# Side-chain changes in a minibinder designed against a DUF5615 protein

The target was a bacterial DUF5615 domain-containing protein, and the binder was an 80-residue design with two main helices.

Target sequence: MLRIYLDANTSEALADALRREGFEVVRAQEVGLQDAEDITHLSWSSEHGYVLFTFDAKTMPKAIDEWQAMGNEHSGVIICEQMLKDAVSVIVRRLKNMAKVHTNKTLKNVTLHLGVVWDKPIQEGEGNG

Starting binder sequence: QQLSEDVIKFFEFFRRQMQRVARMADSGESSEEEQEAYRQIIEYNLLEYEAWFRRKKKKQQQQQQGQQQQQQQQQQQQQQ

Predicted starting complex, target first:
Amino acid sequence: MLRIYLDANTSEALADALRREGFEVVRAQEVGLQDAEDITHLSWSSEHGYVLFTFDAKTMPKAIDEWQAMGNEHSGVIICEQMLKDAVSVIVRRLKNMAKVHTNKTLKNVTLHLGVVWDKPIQEGEGNG
Amino acid sequence: QQLSEDVIKFFEFFRRQMQRVARMADSGESSEEEQEAYRQIIEYNLLEYEAWFRRKKKKQQQQQQGQQQQQQQQQQQQQQ
């Protein structure tokens, strides 16, 4: 089970769906960061041990580069395509599959794209059972 | 066009992140669990890049062939 921080550009429906699946979720809006910049989201999630989930593939990479150039570590970042913003079931499925392989510990300093690779459980693909 | 530039920038970002992860895996200070996670991250990002590249290449071929050949075939098939 992953601890996930959702930036302000995510829906309440996504947060609710993830919580129903057993994820620990904090929304930016719930901690007063609804208007914060990318680097502030990265700072908060890193300080509190949450992997940061974002649709912001254009500007979050720069914030990550700047954060790392300052010598800082982060607690993980998951970047998802904006076109999936309304496909809550797809996002949840991919995160569940990722959580079978990764923990908050193994995601430290890691940036992953929540792409088609995560549509299937990796162990089932190897199991060939 | 703008989507193509964004995809290129995104790929270059992940290439830099993979290089950073590879340095962390080689440092000798990472635990065995962290080293395995880093290798998996590199593999998963490479697989995502390969899927993106194949999709981009296929879309480009279909757009070029479909626009020219189907127009010519439609003109010949108007007999039916």

The site on the target comprised a helical surface around Pro61 to Gln68, a strand running from Val110 to His113, the loop and short helix that follow it, and neighbors such as Ile79 and Glu81. All structures and binding outcomes described here were computed, and none was checked by experiment. Mutations always refer to the binder. Each variant was built on, and compared with, the best design up to that point, called the baseline.

## The two binder helices

The Phe10Leu/Phe13His/Met24Gly/Leu47Asn variant was predicted to bind more weakly than the starting design. Neither could be placed reliably on the target, so contacts offered no explanation. In general, glycine and asparagine support a helix less well than methionine and leucine.

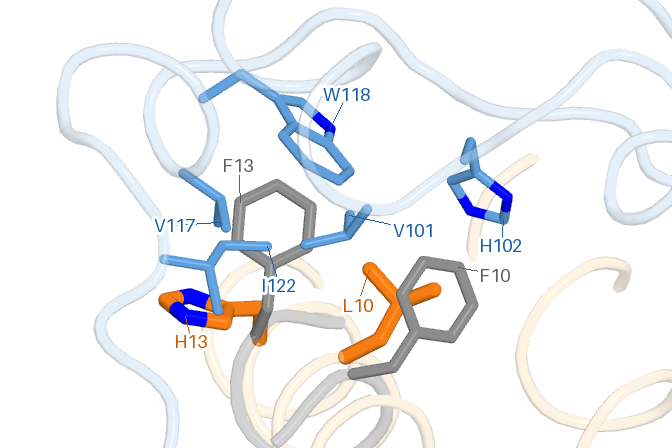
Phe13His and Phe10Leu near target His102, Val117 and Trp118, with the old binder laid onto the new pose; in close-ups, old side chains are gray, new ones orange and target residues blue. Only one of the repeated predictions is pictured each time, with dashes for its possible hydrogen bonds; the text goes by what most predictions agree on, which may be fewer bonds.

Predicted binding after Gln2Phe/Phe13His/Ala37Asn/Ala51Val was also weaker. Position 13 in helix 1 again received a more polar ring, and two helix 2 alanines became residues less suited to a helix. The binding mode remained uncertain.

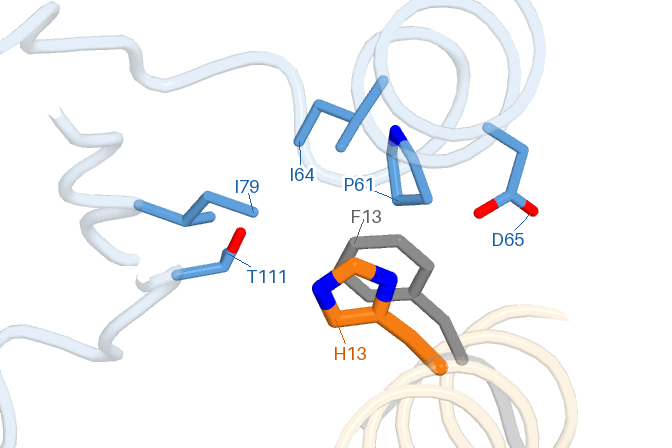
Phe13His with target Pro61, Ile64, Asp65, Ile79 and Thr111.

Under Ala37Ser/Leu47Trp, the computed affinity moved downward. Adding a hydroxyl and a bulky indole to helix 2 did not settle the binder into a defined position.

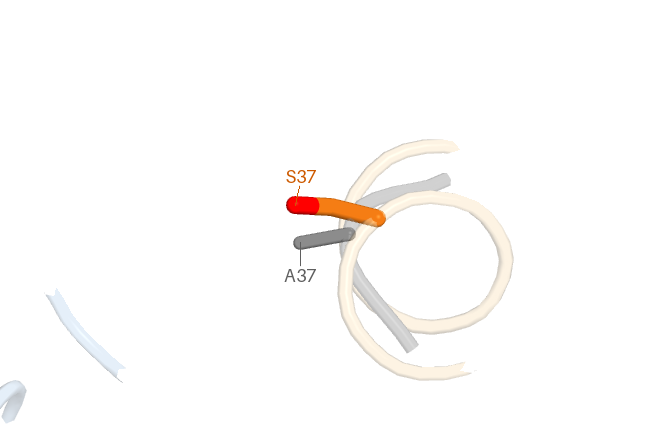
Ala37Ser, with the old binder laid onto the new pose and no target residue close enough to be drawn.

In silico, the affinity of Phe13Tyr/Arg16His/Glu33Ile/Ala51Arg declined relative to the baseline. These mutations redistributed charge across both helices, but the complex was too uncertain to interpret.

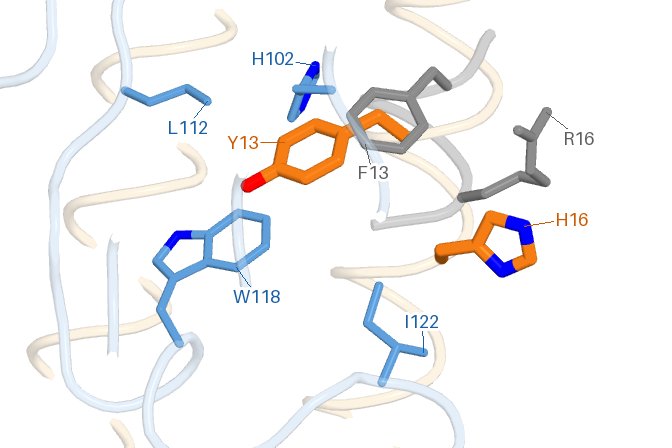
Phe13Tyr and Arg16His near target His102, Leu112, Trp118 and Ile122, with the old binder laid onto the new pose.

Gln2Leu/Phe13Tyr/Arg20His was assessed next, and its predicted binding was weaker than the baseline's. It too lacked a dependable placement. Every polar ring tried at position 13 had come with a decline, though always alongside other mutations, and the starting design remained the baseline.

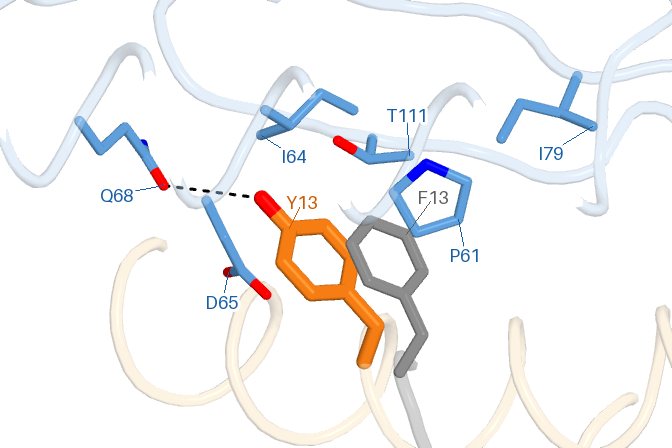
Phe13Tyr with target Pro61, Ile64, Asp65, Gln68, Ile79 and Thr111.

## Helix 2 and the target segment from Leu112 to Ile122

Modelled binding after Asn45Gln/Glu48Asp was far stronger, and this variant became the baseline. The binder now adopted a well-defined position. In helix 2, Gln45 lay against target Leu112 and His113 and hydrogen-bonded to the His113 backbone. Asp48 packed against target Gly115 and Val117 and hydrogen-bonded to the backbone of Gly115, Val116 and Val117.

A carboxylate is well suited to capping the exposed backbone NH groups at the start of a helix, which is probably what Asp48 did here. Lengthening residue 45 and shortening residue 48 by one methylene each may have put both polar groups at the right distance, although their contributions were not separated.

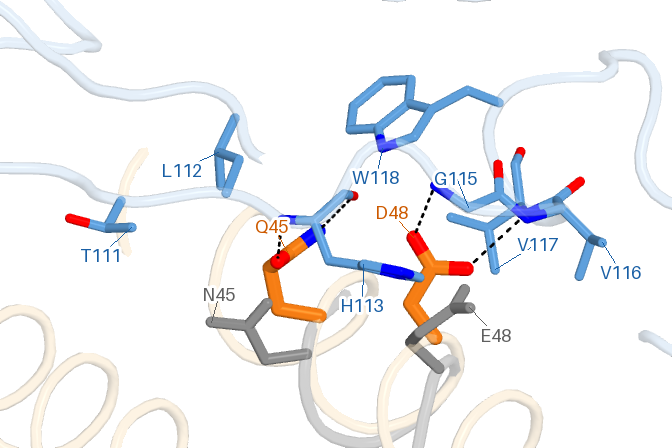
Glu48Asp and Asn45Gln with the target segment spanning Thr111 to Trp118.

Under Phe14Met/Tyr44Phe/Asp48Ser/Arg55Lys, predicted affinity fell sharply, and the defined binding mode was lost. In the baseline, Phe14 had covered target Ile79 and Thr111 to His113, Tyr44 had rested on target Trp118 and Ile122, and Arg55 had formed a salt bridge with target Glu81. Three of the mutations broadly preserved side-chain character. Asp48Ser was the likeliest culprit, since one neutral hydroxyl could hardly replace a carboxylate engaging three backbone positions.

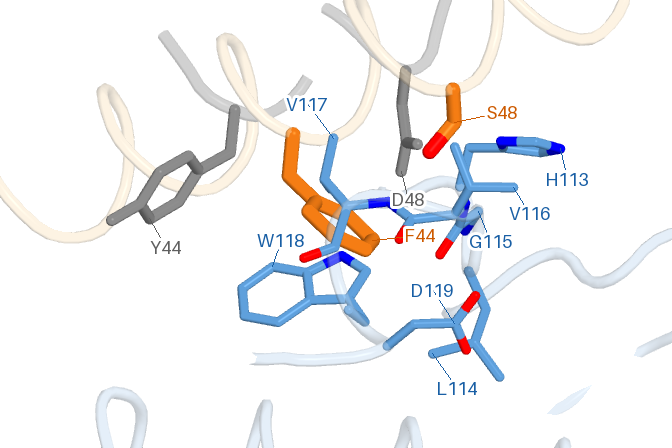
Asp48Ser and Tyr44Phe near target His113 to Asp119, with the variant laid onto the earlier design's pose.

In silico, the affinity of Gln17Ile/Arg20Glu/Asp48Glu dropped far below the baseline's, again without a reliable placement. Isoleucine could not reproduce the hydrogen bond from Gln17 to target Gln68, and Arg20Glu reversed the charge of a side chain lying against that same residue. Glu48 kept its charge but restored the longer side chain of the starting design. This suggested that reach mattered at position 48, although the helix 1 changes may have shared the blame.

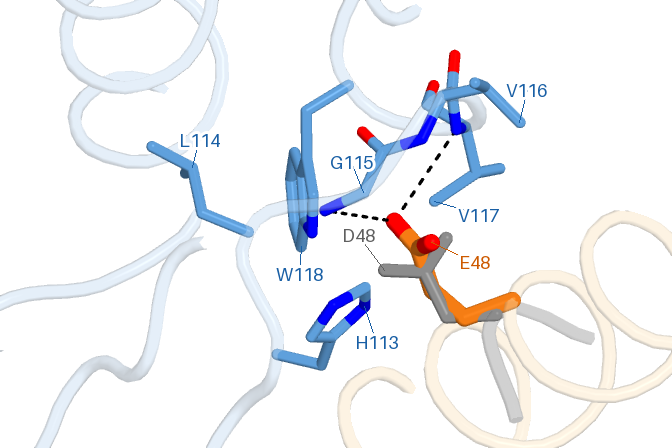
Asp48Glu with target His113 to Trp118.

For Glu29Ser/Tyr44Leu/Tyr49Val/Lys59Arg, predicted binding was stronger than the baseline's, and all four mutations were carried forward. Leu44 retained the tyrosine's packing on target Trp118 and Ile122, so this nonpolar patch did not appear to need an aromatic partner. Val49 only grazed target His113, on which Tyr49 had rested. Positions 29 and 59 had no persistent target contact before or after, and the contacts did not account for the gain.

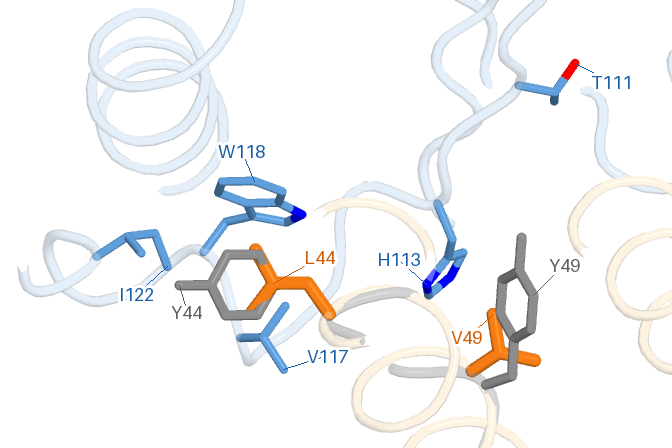
Tyr44Leu and Tyr49Val with target Thr111, His113, Val117, Trp118 and Ile122.

## Helix 1 and the edges of the interface

Predicted binding after Phe13Arg/Arg59Tyr was much weaker, and the binder could no longer be positioned with confidence. Phe13 had packed against target Pro61, Ile64, Asp65 and Thr111, whereas Arg59 had made no lasting contact. The loss therefore more plausibly arose at position 13, where a flexible, charged side chain would cover the proline and isoleucine poorly, even with an aspartate nearby.

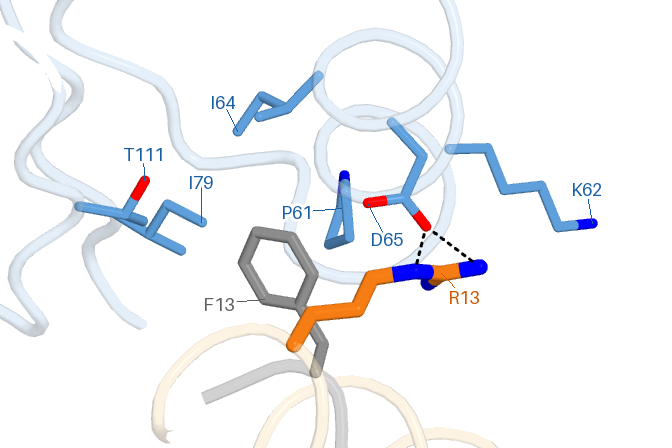
Phe13Arg with target Pro61, Lys62, Ile64, Asp65, Ile79 and Thr111.

Under Phe10Met/Arg16Tyr, the computed affinity moved steeply downward, and the placement became uncertain. Phe10 had contacted target Ala57, Pro61, Ile79 and His113, while Arg16 had formed a salt bridge with target Asp65. Methionine kept position 10 nonpolar, but tyrosine could not supply the positive charge. Loss of the salt bridge was thus a reasonable, unproven explanation.

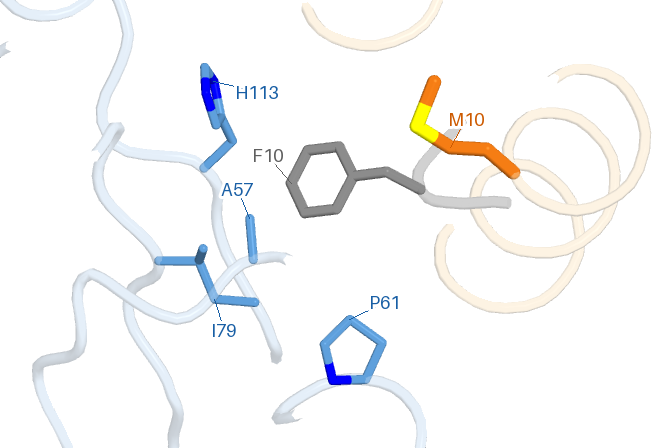
Phe10Met with target Ala57, Pro61, Ile79 and His113, the variant laid onto the earlier design's pose.

In silico, the affinity of Arg15Leu/Ala37Thr improved over the baseline, and the variant replaced it. Thr37 in helix 2 packed on target Thr106, as the alanine had, perhaps with a little more surface. Position 15 had no stable contact with the target in either form. A salt bridge between binder Glu34 and target Lys105 disappeared, so the contacts gave no clear reason for the improvement.

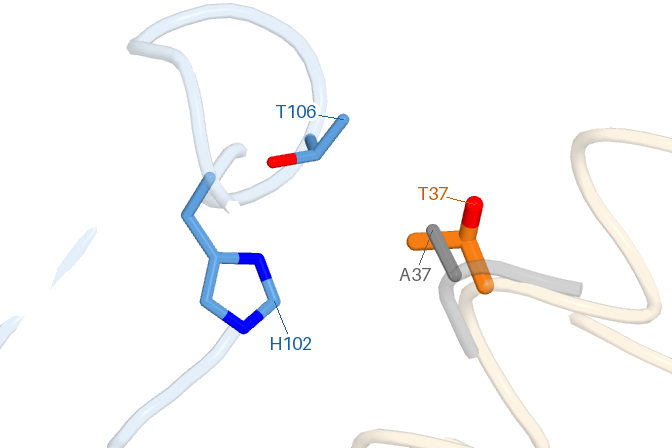
Ala37Thr with target His102 and Thr106.

The Phe10Leu/Asp26Ala/Ala51Leu variant was predicted to bind more strongly than the baseline and was adopted in turn. Leu51 packed on target Val116, which the alanine had scarcely reached, and binder Leu47 gained contact with target Val117. Together they extended the nonpolar cover beside Asp48, a plausible source of the gain. Binder Gln17 also acquired a hydrogen bond to target Thr111.

Leu10 kept the contact with target Ala57 but gave up those with Ile79 and His113, indicating that a ring was dispensable there. Position 26 remained without a steady partner on the target.

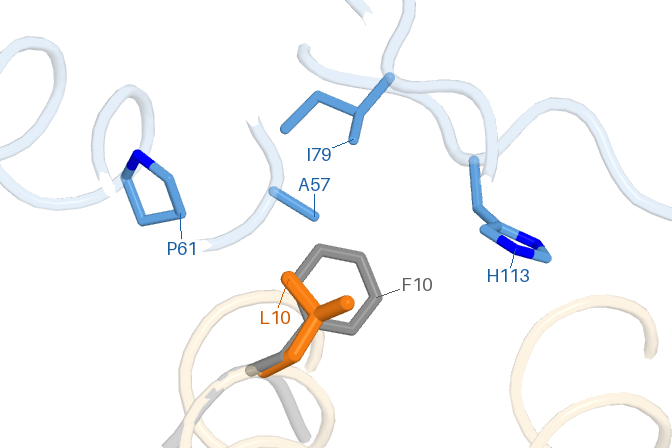
Phe10Leu with target Ala57, Pro61, Ile79 and His113.

## The interface around target His113

Modelled binding after Gln45Tyr/Leu47Tyr was far weaker. Tyr47 still packed on target Val117, as the leucine had. Tyr45 lay against target Val110, Leu112 and Trp118, but both the packing on His113 and the hydrogen bond to its backbone were gone. New nonpolar contacts apparently did not compensate for leaving that backbone group without its binder partner.

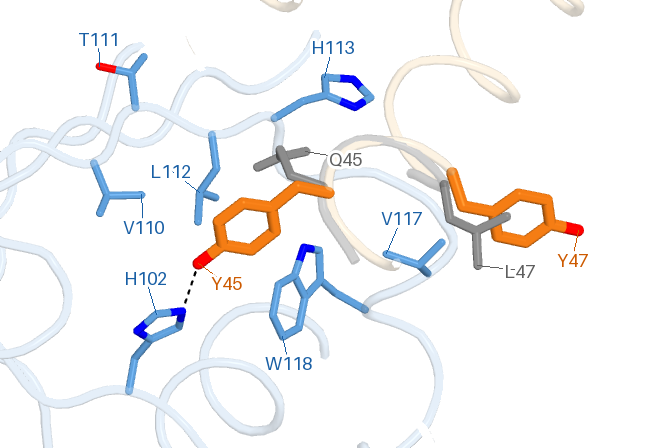
Gln45Tyr and Leu47Tyr with target His102, Val110 to His113, Val117 and Trp118.

Under Arg16Asp/Gln45Arg/Lys56Arg, predicted affinity fell a long way, and no dependable binding mode remained. Arg16Asp replaced the salt-bridge partner of target Asp65 with a like charge. Gln45Arg put a longer, charged group where the amide had met the target His113 backbone. Either could explain the decline, whereas Lys56Arg at least preserved the charge that had paired with target Glu81.

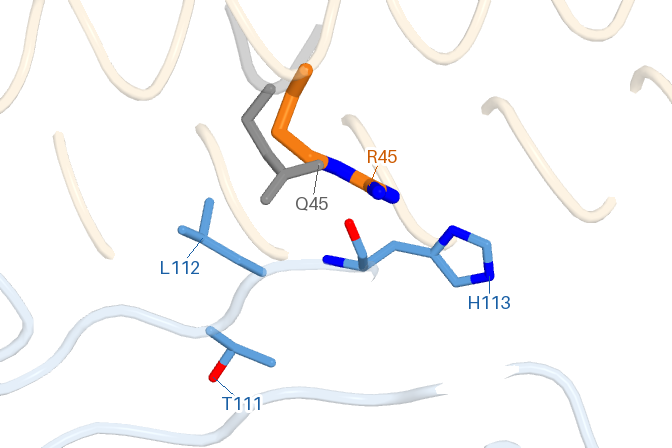
Gln45Arg with target Thr111, Leu112 and His113.

In silico, the affinity of Phe14Trp/Gln45Glu/Arg59Lys declined relative to the baseline, despite added contacts. Trp14 kept the packing on target Ile79, Leu112 and His113 and also reached Thr111. Glu45 preserved the glutamine's contacts, including the backbone hydrogen bond, and added a hydrogen bond to target Trp118. Lys59 lost only a marginal contact with target Met83. The cost may have come from partly burying a second carboxylate near Asp48, or from crowding by the indole.

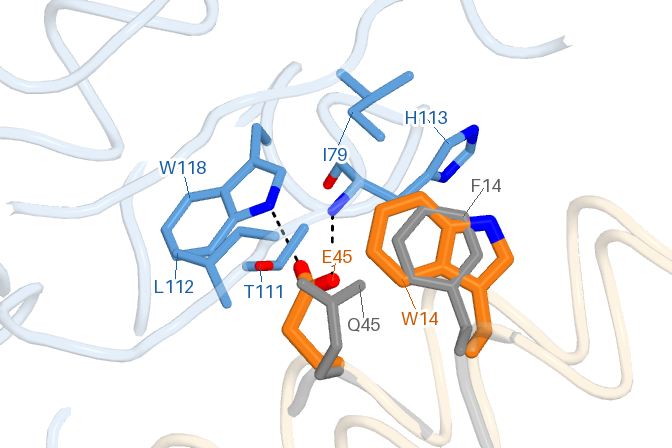
Phe14Trp and Gln45Glu with target Ile79, Thr111, Leu112, His113 and Trp118.

For Phe14His/Ile41Met, predicted binding was about on par with the baseline, which was retained. His14 contacted only target His113, losing Ile79 and Leu112, while Met41 added target Leu112 to the isoleucine's contacts with His102 and Val110. Hydrogen bonds from binder Gln17 to target Thr111 and from binder Asp48 to target His113 were lost. The longer methionine may have made up for some of these losses.

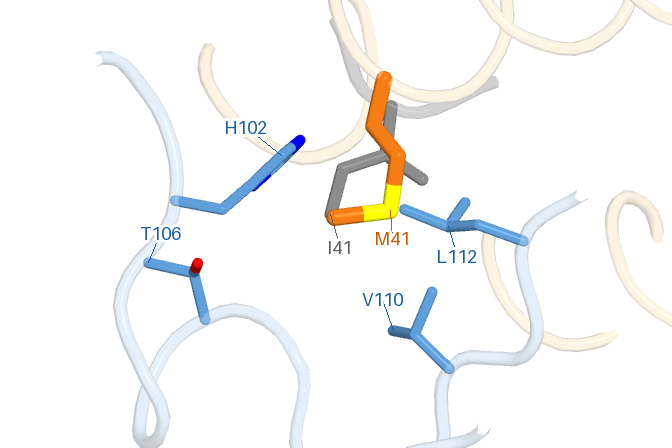
Ile41Met with target His102, Thr106, Val110 and Leu112.

Predicted binding after Asp48Gln/Arg59Val was much weaker. Gln48 merely brushed target His113 and Gly115 to Val117, forming none of the aspartate's hydrogen bonds. Binder Gln45 also lost its backbone hydrogen bond, and binder Gln17 lost contact with target Thr111, which Phe14 now touched. Because Arg59 had only skimmed target Met83, position 48 was the probable cause. Serine, glutamate and glutamine there had each accompanied a large decline, consistent with a need for both short length and negative charge.

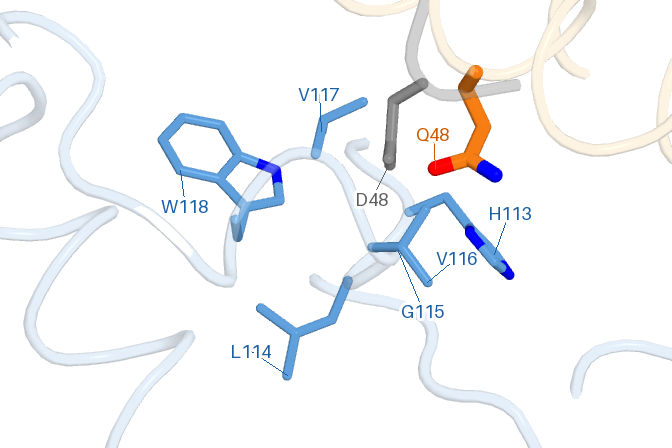
Asp48Gln with target His113 to Trp118.

Under Gln45His/Trp52Lys, the computed affinity dropped markedly, and the complex lost its defined geometry. Trp52 had packed on target Glu81 and His113 and hydrogen-bonded to Glu81. Lysine offered a complementary charge but no broad ring, and the more rigid histidine may have been unable to reproduce the backbone hydrogen bond of Gln45. Both mutations altered partners of target His113, and their effects could not be separated.

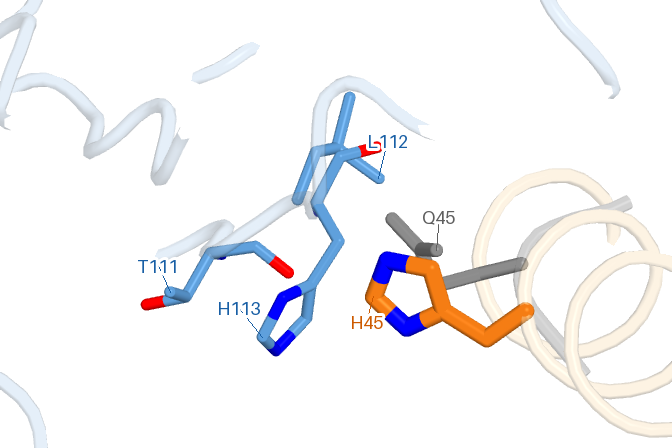
Gln45His with target Thr111, Leu112 and His113.

## The interface as a whole

The best design overall was the baseline established by Phe10Leu/Asp26Ala/Ala51Leu, which also carried Asn45Gln/Glu48Asp, Glu29Ser/Tyr44Leu/Tyr49Val/Lys59Arg and Arg15Leu/Ala37Thr. It had a confidently modelled interface and was predicted to bind far more strongly than the starting design.

Final binder sequence: QQLSEDVIKLFEFFLRQMQRVARMAASGSSSEEEQETYRQIIELQLLDVELWFRRKKKRQQQQQQGQQQQQQQQQQQQQQ

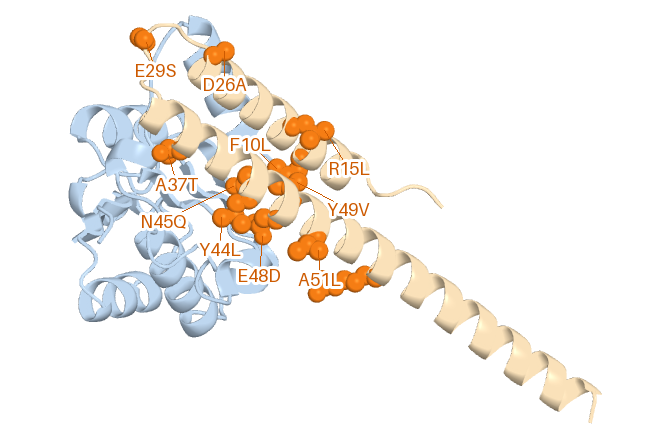
The whole final complex, with the target in pale blue, the binder in pale orange and side chains that differ from the start as orange spheres.

Above all, the predictions favored two polar side chains of the right length on helix 2: aspartate at 48 for the target backbone from Gly115 to Val117, and glutamine at 45 for the backbone of target His113. Nonpolar packing surrounded this pair. Binder Leu44 met target Trp118 and Ile122, Leu47 and Leu51 covered target Val117 and Val116, and Ile41 lay against target His102 and Val110. On helix 1, the favored design placed Phe13 on target Pro61 and Ile64, and Phe14 on target Ile79, Leu112 and His113, while leucine sufficed at position 10.

At the edges, the favored design paired binder Asp6 with target Lys58, Arg16 with target Asp65, Gln17 and Arg20 with target Gln68, and Trp52, Arg55 and Lys56 with target Glu81. The predictions argued against replacing Asp48, putting a ring or a charge at 45, making position 13 polar, or removing the positive charge at 16, with the caution that these mutations were always tested in combination. They favored keeping the backbone hydrogen bonds intact over adding bulk or further contacts.